# A minibinder against a putative pyridoxamine 5'-phosphate oxidase domain

The target was a Methanomicrobia protein containing a putative pyridoxamine 5'-phosphate oxidase domain.

Target sequence: MNILKIPPMPREEYDQLIKEQFIARIAFKGDGNTYIAPFMYVFDGRHMYFLSTRYGKKVEYFKKSPAVSVEVEEYAPDMSRYRFVTLTGRLEEVKKADEARAARRRFLDMLSNRKISRNALAALGHHPDEPFDSILSDSGTAVWKLVDVEEIVGLKNIS

Starting binder: HFLLDEGGELTPEVFDIFRSFMVLVMVWMQENGWEITQEELYDLFDELVESNDYDLSDEEQEQMRDLFWERFAEIFEALR

Modelled complex:
Amino acid sequence: MNILKIPPMPREEYDQLIKEQFIARIAFKGDGNTYIAPFMYVFDGRHMYFLSTRYGKKVEYFKKSPAVSVEVEEYAPDMSRYRFVTLTGRLEEVKKADEARAARRRFLDMLSNRKISRNALAALGHHPDEPFDSILSDSGTAVWKLVDVEEIVGLKNIS
Amino acid sequence: HFLLDEGGELTPEVFDIFRSFMVLVMVWMQENGWEITQEELYDLFDELVESNDYDLSDEEQEQMRDLFWERFAEIFEALR
């Protein structure tokens, strides 16, 4: 019998992982629930906010359906240790200027504090020569928020 | 070897695909129970490749899904 079983993560570890990480993968439930794209995110203790380009498949899938599963992970490079948290909910574009500005400030602080390389930003869809202030501008990016979280599941390998 | 480096670890490109595949498997298991068969996992991998437009030959795709099953079995409490 070829069946995999995965041990669950204790609930109290969810928040710690979300606070510590800054990259999420979002599975879009559009036409197949099989399109998955990486995003930078910030967490203010209540909501996860994401920074997206304004074009591409992720935007097309978001327009088809805002239903998503958001995954945050930590792993050793050899996969000897890992933790996963999946949050099932809905993406919403932040329309309120003050809320969007606060989220973009958190992104700026995160980019500055973590010393994220230009190559890493390029891998997330940003031009390698673009200044951080420009990357965070309204003209090039949208701020999305995860809302209506109906399920949170955490999994980890047992050491 | 395009799948593995000299130390037997997934190359960076293959590992990125594996990370996305792990998300798909986890989301699927949440919706369908917390068990997955090898056949179901292989079907999910083929869907992931199509949805994300990975540029893999048929042979590369077959080799990668076999390797990913083995890696899942090594990492998780898996039936072999």
């Amino acid at each position: 019998m070829n069946i995999l079983k995965i041990p669950p993560m204790p609930r109290e570890e969810y928040d710690q992982l979300i606070k510590e990480q800054f990259i999420a993968r979002i599975a879009f439930k559009g036409d197949g629930n099989t399109y998955i794209a990486p995003f930078m995110y910030v967490f203010d203790g209540r909501h996860m906010y994401f920074l997206s380009t304004r074009y591409g498949k992720k935007v097309e899938y978001f327009k088809k359906s805002p239903a998503v599963s958001v995954e945050v992970e930590e792993y050793a490079p050899d996969m000897s240790r890992y933790r996963f948290v999946t949050l099932t909910g809905r993406l919403e574009e932040v329309k309120k200027a003050d809320e969007a500005r606060a989220a973009r400030r958190r992104f700026l602080d995160m980019l500055s504090n973590r010393k994220i390389s230009r190559n890493a930003l390029a891998a997330l869809g940003h031009h390698p020569d673009e200044p951080f202030d420009s990357i965070l501008s309204d003209s090039g990016t949208a701020v999305w928020k995860l809302v209506d979280v109906e399920e949170i599941v955490g999994l980890k390998n047992i050491s | 070897h395009f799948l593995l480096d000299e130390g037997g670890e997934l190359t960076p490109e293959v590992f990125d695909i594996f990370r996305s595949f792990m998300v798909l498997v986890m989301v699927w298991m949440q919706e369908n129970g917390w068990e997955i068969t090898q056949e179901e996992l292989y079907d999910l991998f083929d869907e992931l490749v199509e949805s994300n437009d990975y540029d893999l030959s048929d042979e590369e795709q077959e080799q990668m899904r076999d390797l990913f099953w083995e890696r899942f079995a090594e990492i998780f409490e898996a039936l072999r």

All structures were computed, and the effect of each substitution was inferred from those predictions rather than measured.

## The binder's helices and C-terminal end

The binder was altered by R19->K, E35->Y and N52->P, and its predicted grip was greatly loosened. R19 had made a salt bridge to target E73 and a hydrogen bond to Y75, E35 had rested on target I3, and N52 had hydrogen-bonded to the backbone of target T34 and I36. No reliable complex emerged, and no single substitution could be blamed. The starting design remained the incumbent, the best so far.

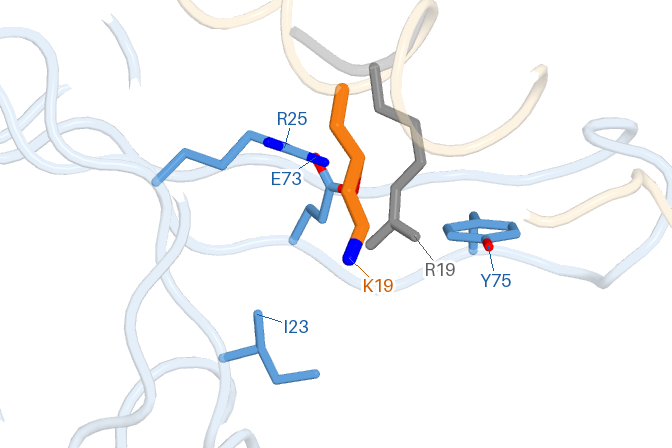
R19->K near target R25, E73 and Y75, with the old side chain gray, the new one orange and target residues blue. Here and below, any dashes link polar atoms that lie close in one sampled model; the text counts only contacts that most of the models share.

In the L79->V variant, the predicted hold was weaker. L79, near the binder's C-terminus, had no consistent target contact, and the variant could not be placed confidently, so the contacts offered no explanation.

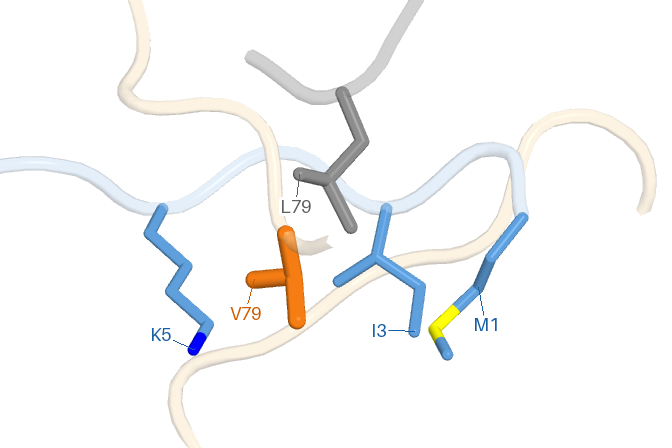
L79->V, overlaid on the earlier pose, near target M1, I3 and K5.

When N52->Q was introduced, the modelled complex was tighter. Like asparagine, glutamine hydrogen-bonded to the backbone of target I36; it gave up the bond to T34 but lay against Y35. Its extra methylene probably helped it reach the ring while keeping a polar anchor. This variant became the incumbent.

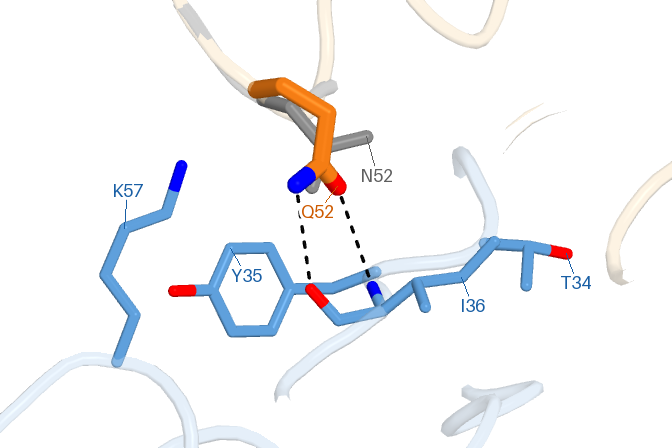
N52->Q with target T34, Y35, I36 and K57.

R19->E, F76->K and L79->Y together likely made a far looser binder than the incumbent. No dependable pose remained. Reversing the charge at position 19 would set an acid against target E73, while lysine would replace a ring that had covered target L4 and I6. L79 had touched target I6, P7 and K156. Any of these changes could have contributed, and none was kept.

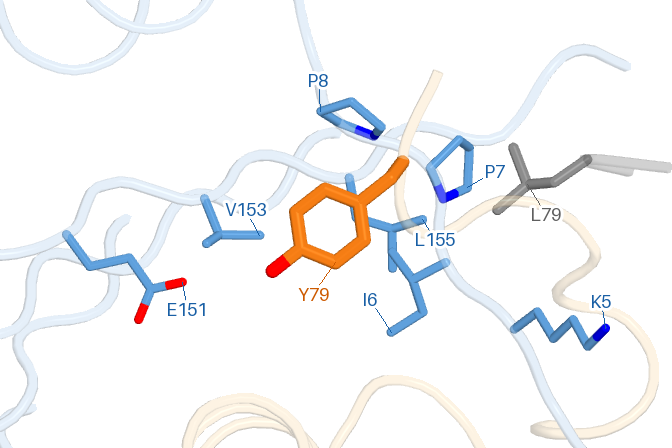
L79->Y, overlaid on the earlier pose, near target I6, P7 and L155.

The binder was altered by S51->V, which tightened its predicted grip. Serine had hydrogen-bonded to the backbone of target T34; valine instead nestled against N33 and Y35, keeping the main-chain bond to K57. Nonpolar contact apparently outweighed both the lost hydrogen bond and a lost salt bridge from binder D53 to target K57. V51 was retained.

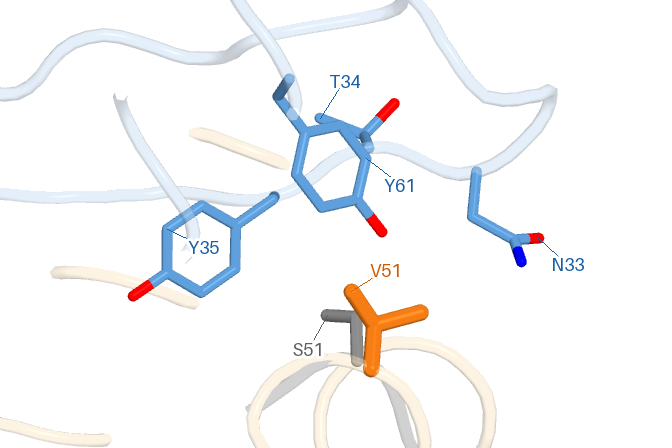
S51->V with target N33, T34, Y35 and Y61.

In the variant combining S20->T and L79->V, the computed hold was stronger. S20 had only grazed target R25 and I36, whereas threonine, with its added methyl, packed against I36. V79 formed a backbone hydrogen bond with target I3, where leucine had made no lasting contact. Valine favors extended strands, but it had fared worse alone in the starting design, so any benefit presumably depended on context. Both were carried forward.

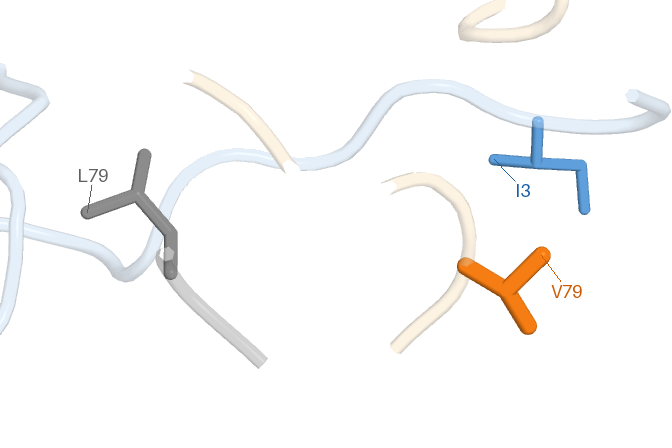
L79->V near target I3, with the old binder overlaid on the new pose.

## Around the target's N-terminal strand

When F72->M, E77->I and A78->L were introduced, the predicted complex was tighter. M72 touched target L4, as phenylalanine had. Positions 77 and 78, previously marginal, became engaged: I77 paired its backbone with target K5 and contacted K5 and I158, while L78 lay against target N2 and L4. Hydrophobic side chains plausibly reinforced the strand pairing, although their shares were not separated. The variant became the incumbent.

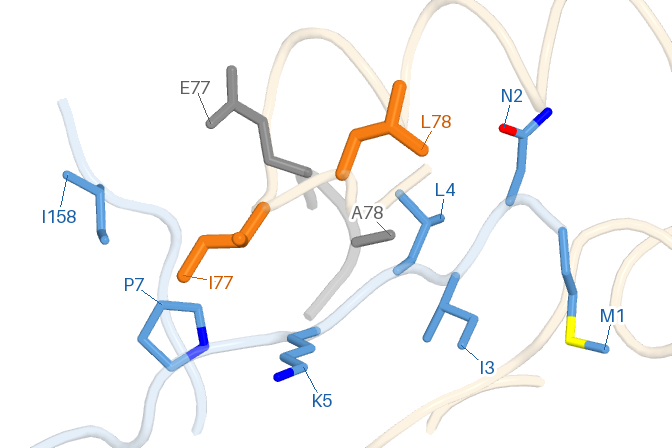
E77->I and A78->L with target N2, L4, K5 and I158.

W34->Y likely made a tighter binder. Tryptophan, in the loop after the binder's first helix, had leaned on target V153 and L155. Tyrosine exchanged that packing for a hydrogen bond to E151, whose carboxylate is a natural partner for a phenolic hydroxyl. Binder M29 and I36 also gained contact with target K5 and L4, respectively. Y34 was adopted.

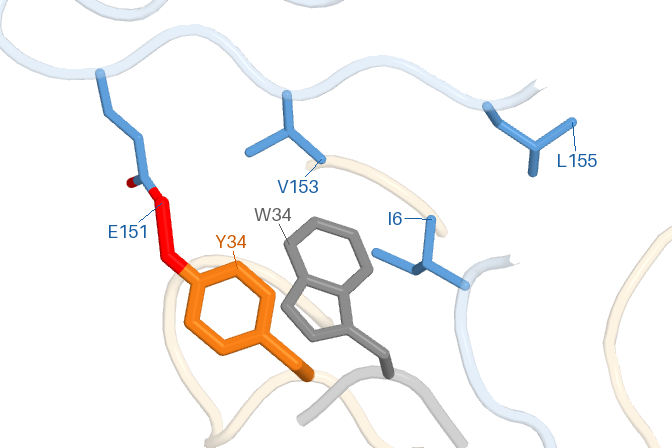
W34->Y with target I6, E151, V153 and L155.

The binder was altered by E35->K and F76->P, and its modelled grip was greatly loosened. K35 still touched target I3 but lost glutamate's salt bridge to K5, a like charge. F76 had packed against target L4, K5, I6, P7 and L155, whereas proline made no stable contact. Either loss could have mattered, and the incumbent stood.

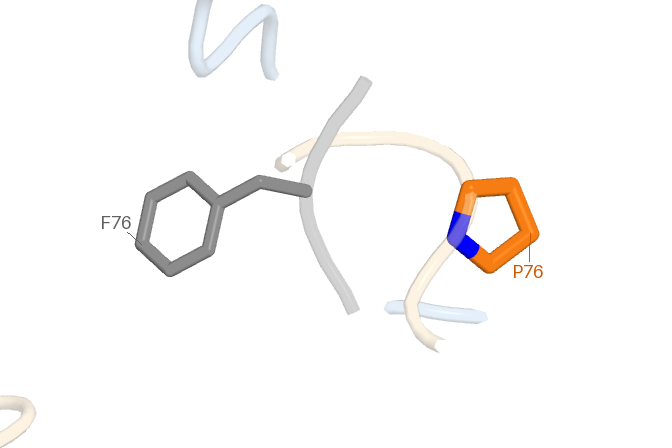
F76->P, with the old binder overlaid on the new pose and no target residue close enough to draw.

## The first helix and the flanking segments

In the E31->D variant, the predicted hold was essentially unchanged. Both acids formed a salt bridge with target K29, suggesting that the flexible lysine accommodated either length. E31 stayed.

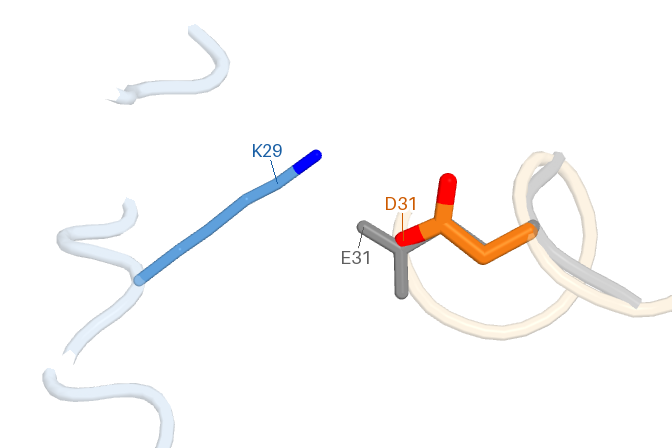
E31->D with target K29.

When L41->V, F76->R and R80->P were introduced, the computed complex was weaker. Positions 41 and 80 lost only glancing contacts. Arginine abandoned the hydrophobic patch that F76 had covered and merely brushed target Y82 and I158. That seemed the likeliest cause, though it was not isolated, and the variant was dropped.

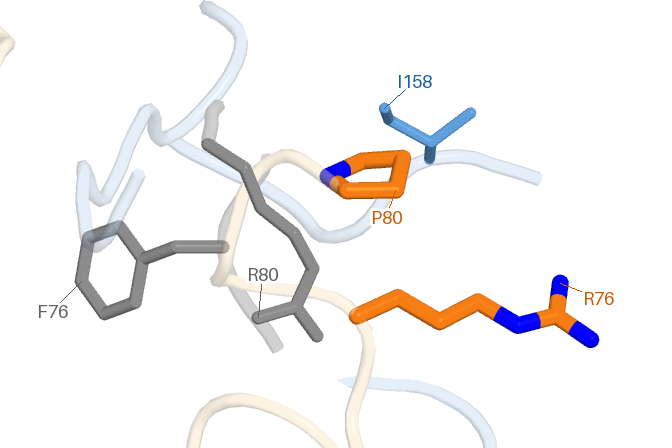
F76->R and R80->P near target I158, with the old binder overlaid on the new pose.

V23->I likely made a looser binder. Both residues sat against target R25, I36 and E71, so the local contacts did not explain the result. The extra carbon may have nudged the helix, since binder M26 lost target I6 and binder Q30 lost target E151. V23 remained.

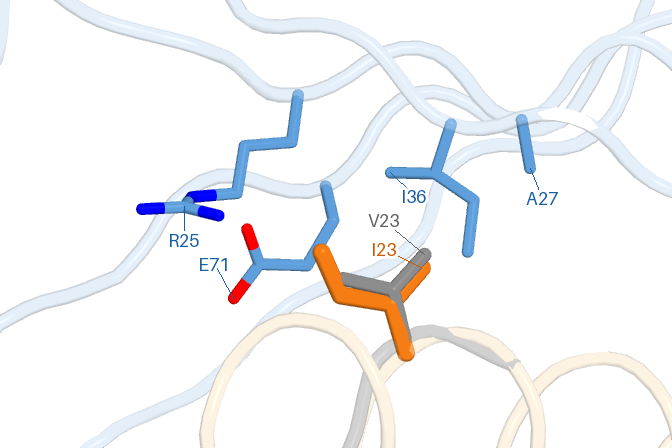
V23->I with target R25, A27, I36 and E71.

## The binder's strand and its neighbors

The binder was altered by V79->A, which loosened its predicted grip. Alanine preserved the backbone bond to target I3 but no longer reached K5. Valine's branched side chain probably supplied both packing and a preference for strand geometry, and it was kept.

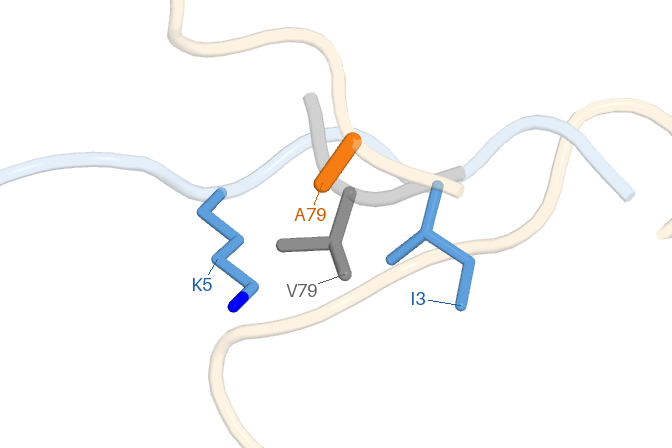
V79->A with target I3 and K5.

In the I77->V variant, the modelled hold was weaker. Valine maintained the backbone pairing and packing with target K5 but fell short of P7, which isoleucine had touched. Side-chain reach thus appeared to matter even with the pairing intact. I77 stayed.

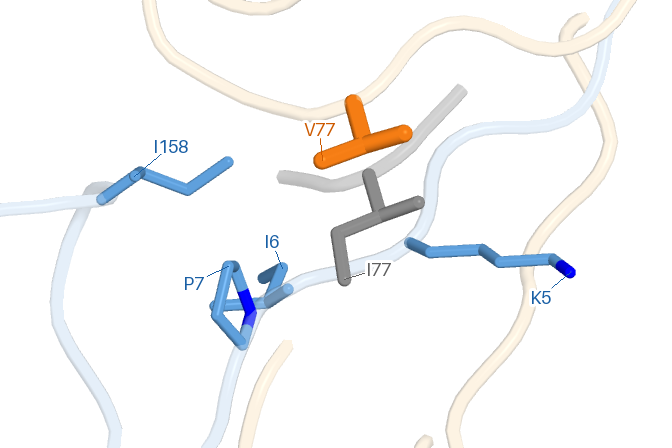
I77->V with target K5, I6, P7 and I158.

When Q30->P, Y34->H and Q52->N were introduced, the predicted complex was weaker. Proline, a poor fit within helices, still touched target E151 but lost Q30's hydrogen bond to T88 and its contact with V153. Histidine preserved the bond to E151. N52 lost hold of target Y35 and I36, consistent with the earlier advantage of glutamine. The incumbent was retained.

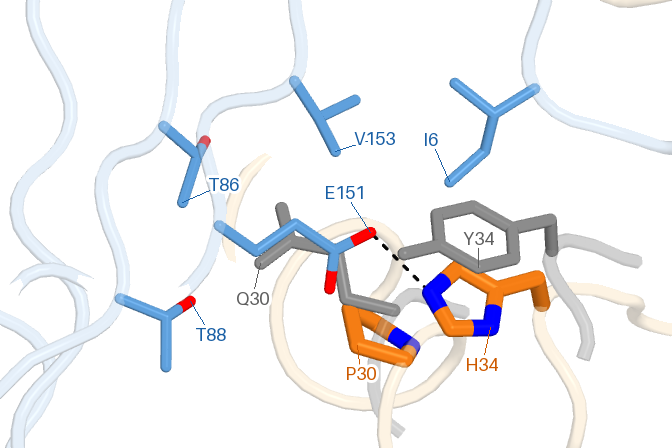
Y34->H and Q30->P with target T88, E151 and V153.

M72->F likely made the binder neither tighter nor looser. Both side chains only skimmed target L4. This reversion suggested that the earlier gain had come mainly from positions 77 and 78. M72 was left in place.

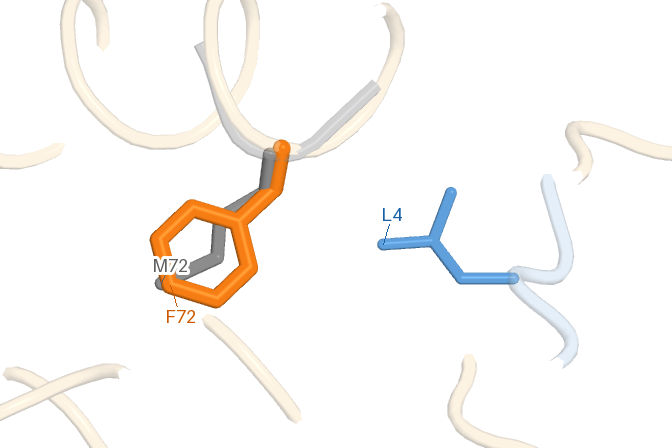
M72->F with target L4.

The binder was altered by M22->L, V27->F and I77->T, and its computed grip was greatly loosened. L22 kept methionine's contact with target F84 and added L155. F27 pressed against target A27, K29, T34, V68 and S69, where valine had scarcely touched, and may have crowded the interface. T77 kept the pairing with target K5 but, like valine, missed P7. Added contacts did not guarantee a better design, and all were discarded.

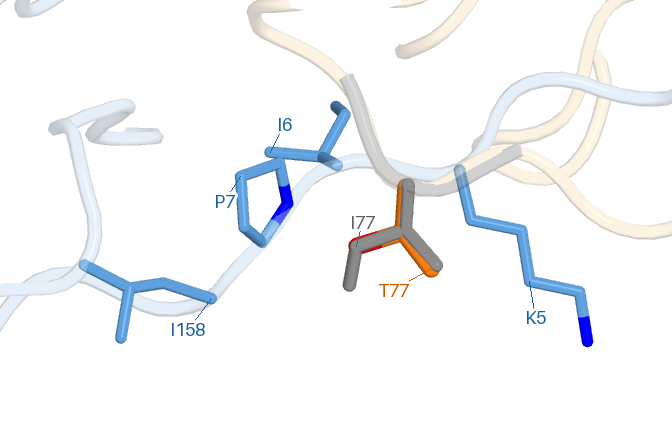
I77->T with target K5, I6, P7 and I158.

In the variant with Q52->G and I75->L, the predicted hold was weaker. Glycine gave up the contacts with target Y35 and I36. L75 kept target Y82 and L155 but traded M79 for F84, K156 and N157, while binder R19 lost target Y75. Removing the glutamine was a plausible but unisolated cause, and the incumbent stood.

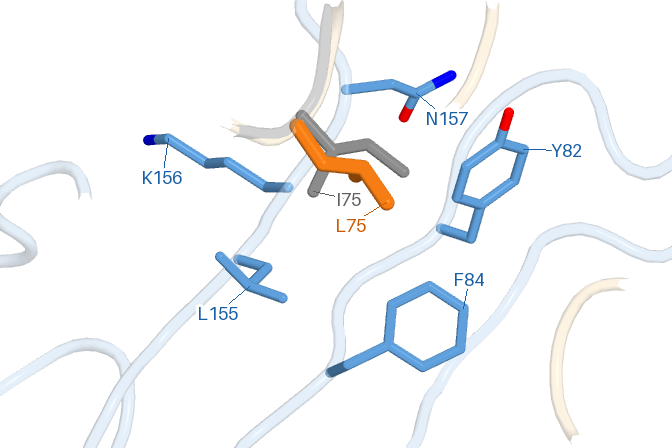
I75->L near target Y82, F84, L155, K156 and N157, with the old binder overlaid on the new pose.

## The assembled interface

The best design carried S20->T, W34->Y, S51->V, N52->Q, F72->M, E77->I, A78->L and L79->V. It was predicted to bind far better than the start, with a confidently modelled interface.

Final binder: HFLLDEGGELTPEVFDIFRTFMVLVMVWMQENGYEITQEELYDLFDELVEVQDYDLSDEEQEQMRDLFWERMAEIFILVR

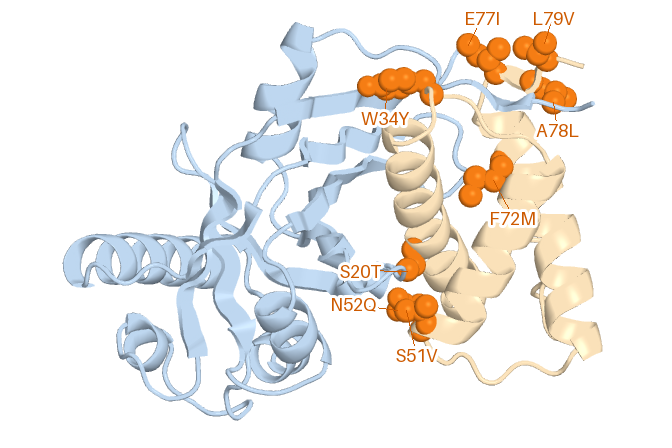
The final complex, with the target pale blue, the binder pale orange and side chains differing from the start as orange spheres.

The predictions favored a binder strand paired with target I3 and K5 and furnished with hydrophobic side chains: isoleucine at 77, leucine at 78 and valine at 79, preceded by F76 over target L4 to P7. They also favored valine at 51 and glutamine at 52 against target Y35, and tyrosine at 34 bonding to target E151.

Along the binder's first helix, the favored design kept D16, R19 and E31 opposite target R25, E73 and K29, respectively, with compact T20 and V23 against target I36. Position 31 accepted either acid, and 72 either methionine or phenylalanine. The predictions disfavored enlarging 23 or shortening 52, 77 or 79. Replacing R19 or F76, a lysine at 35, a ring at 27 and new prolines also accompanied losses, though only in combined variants.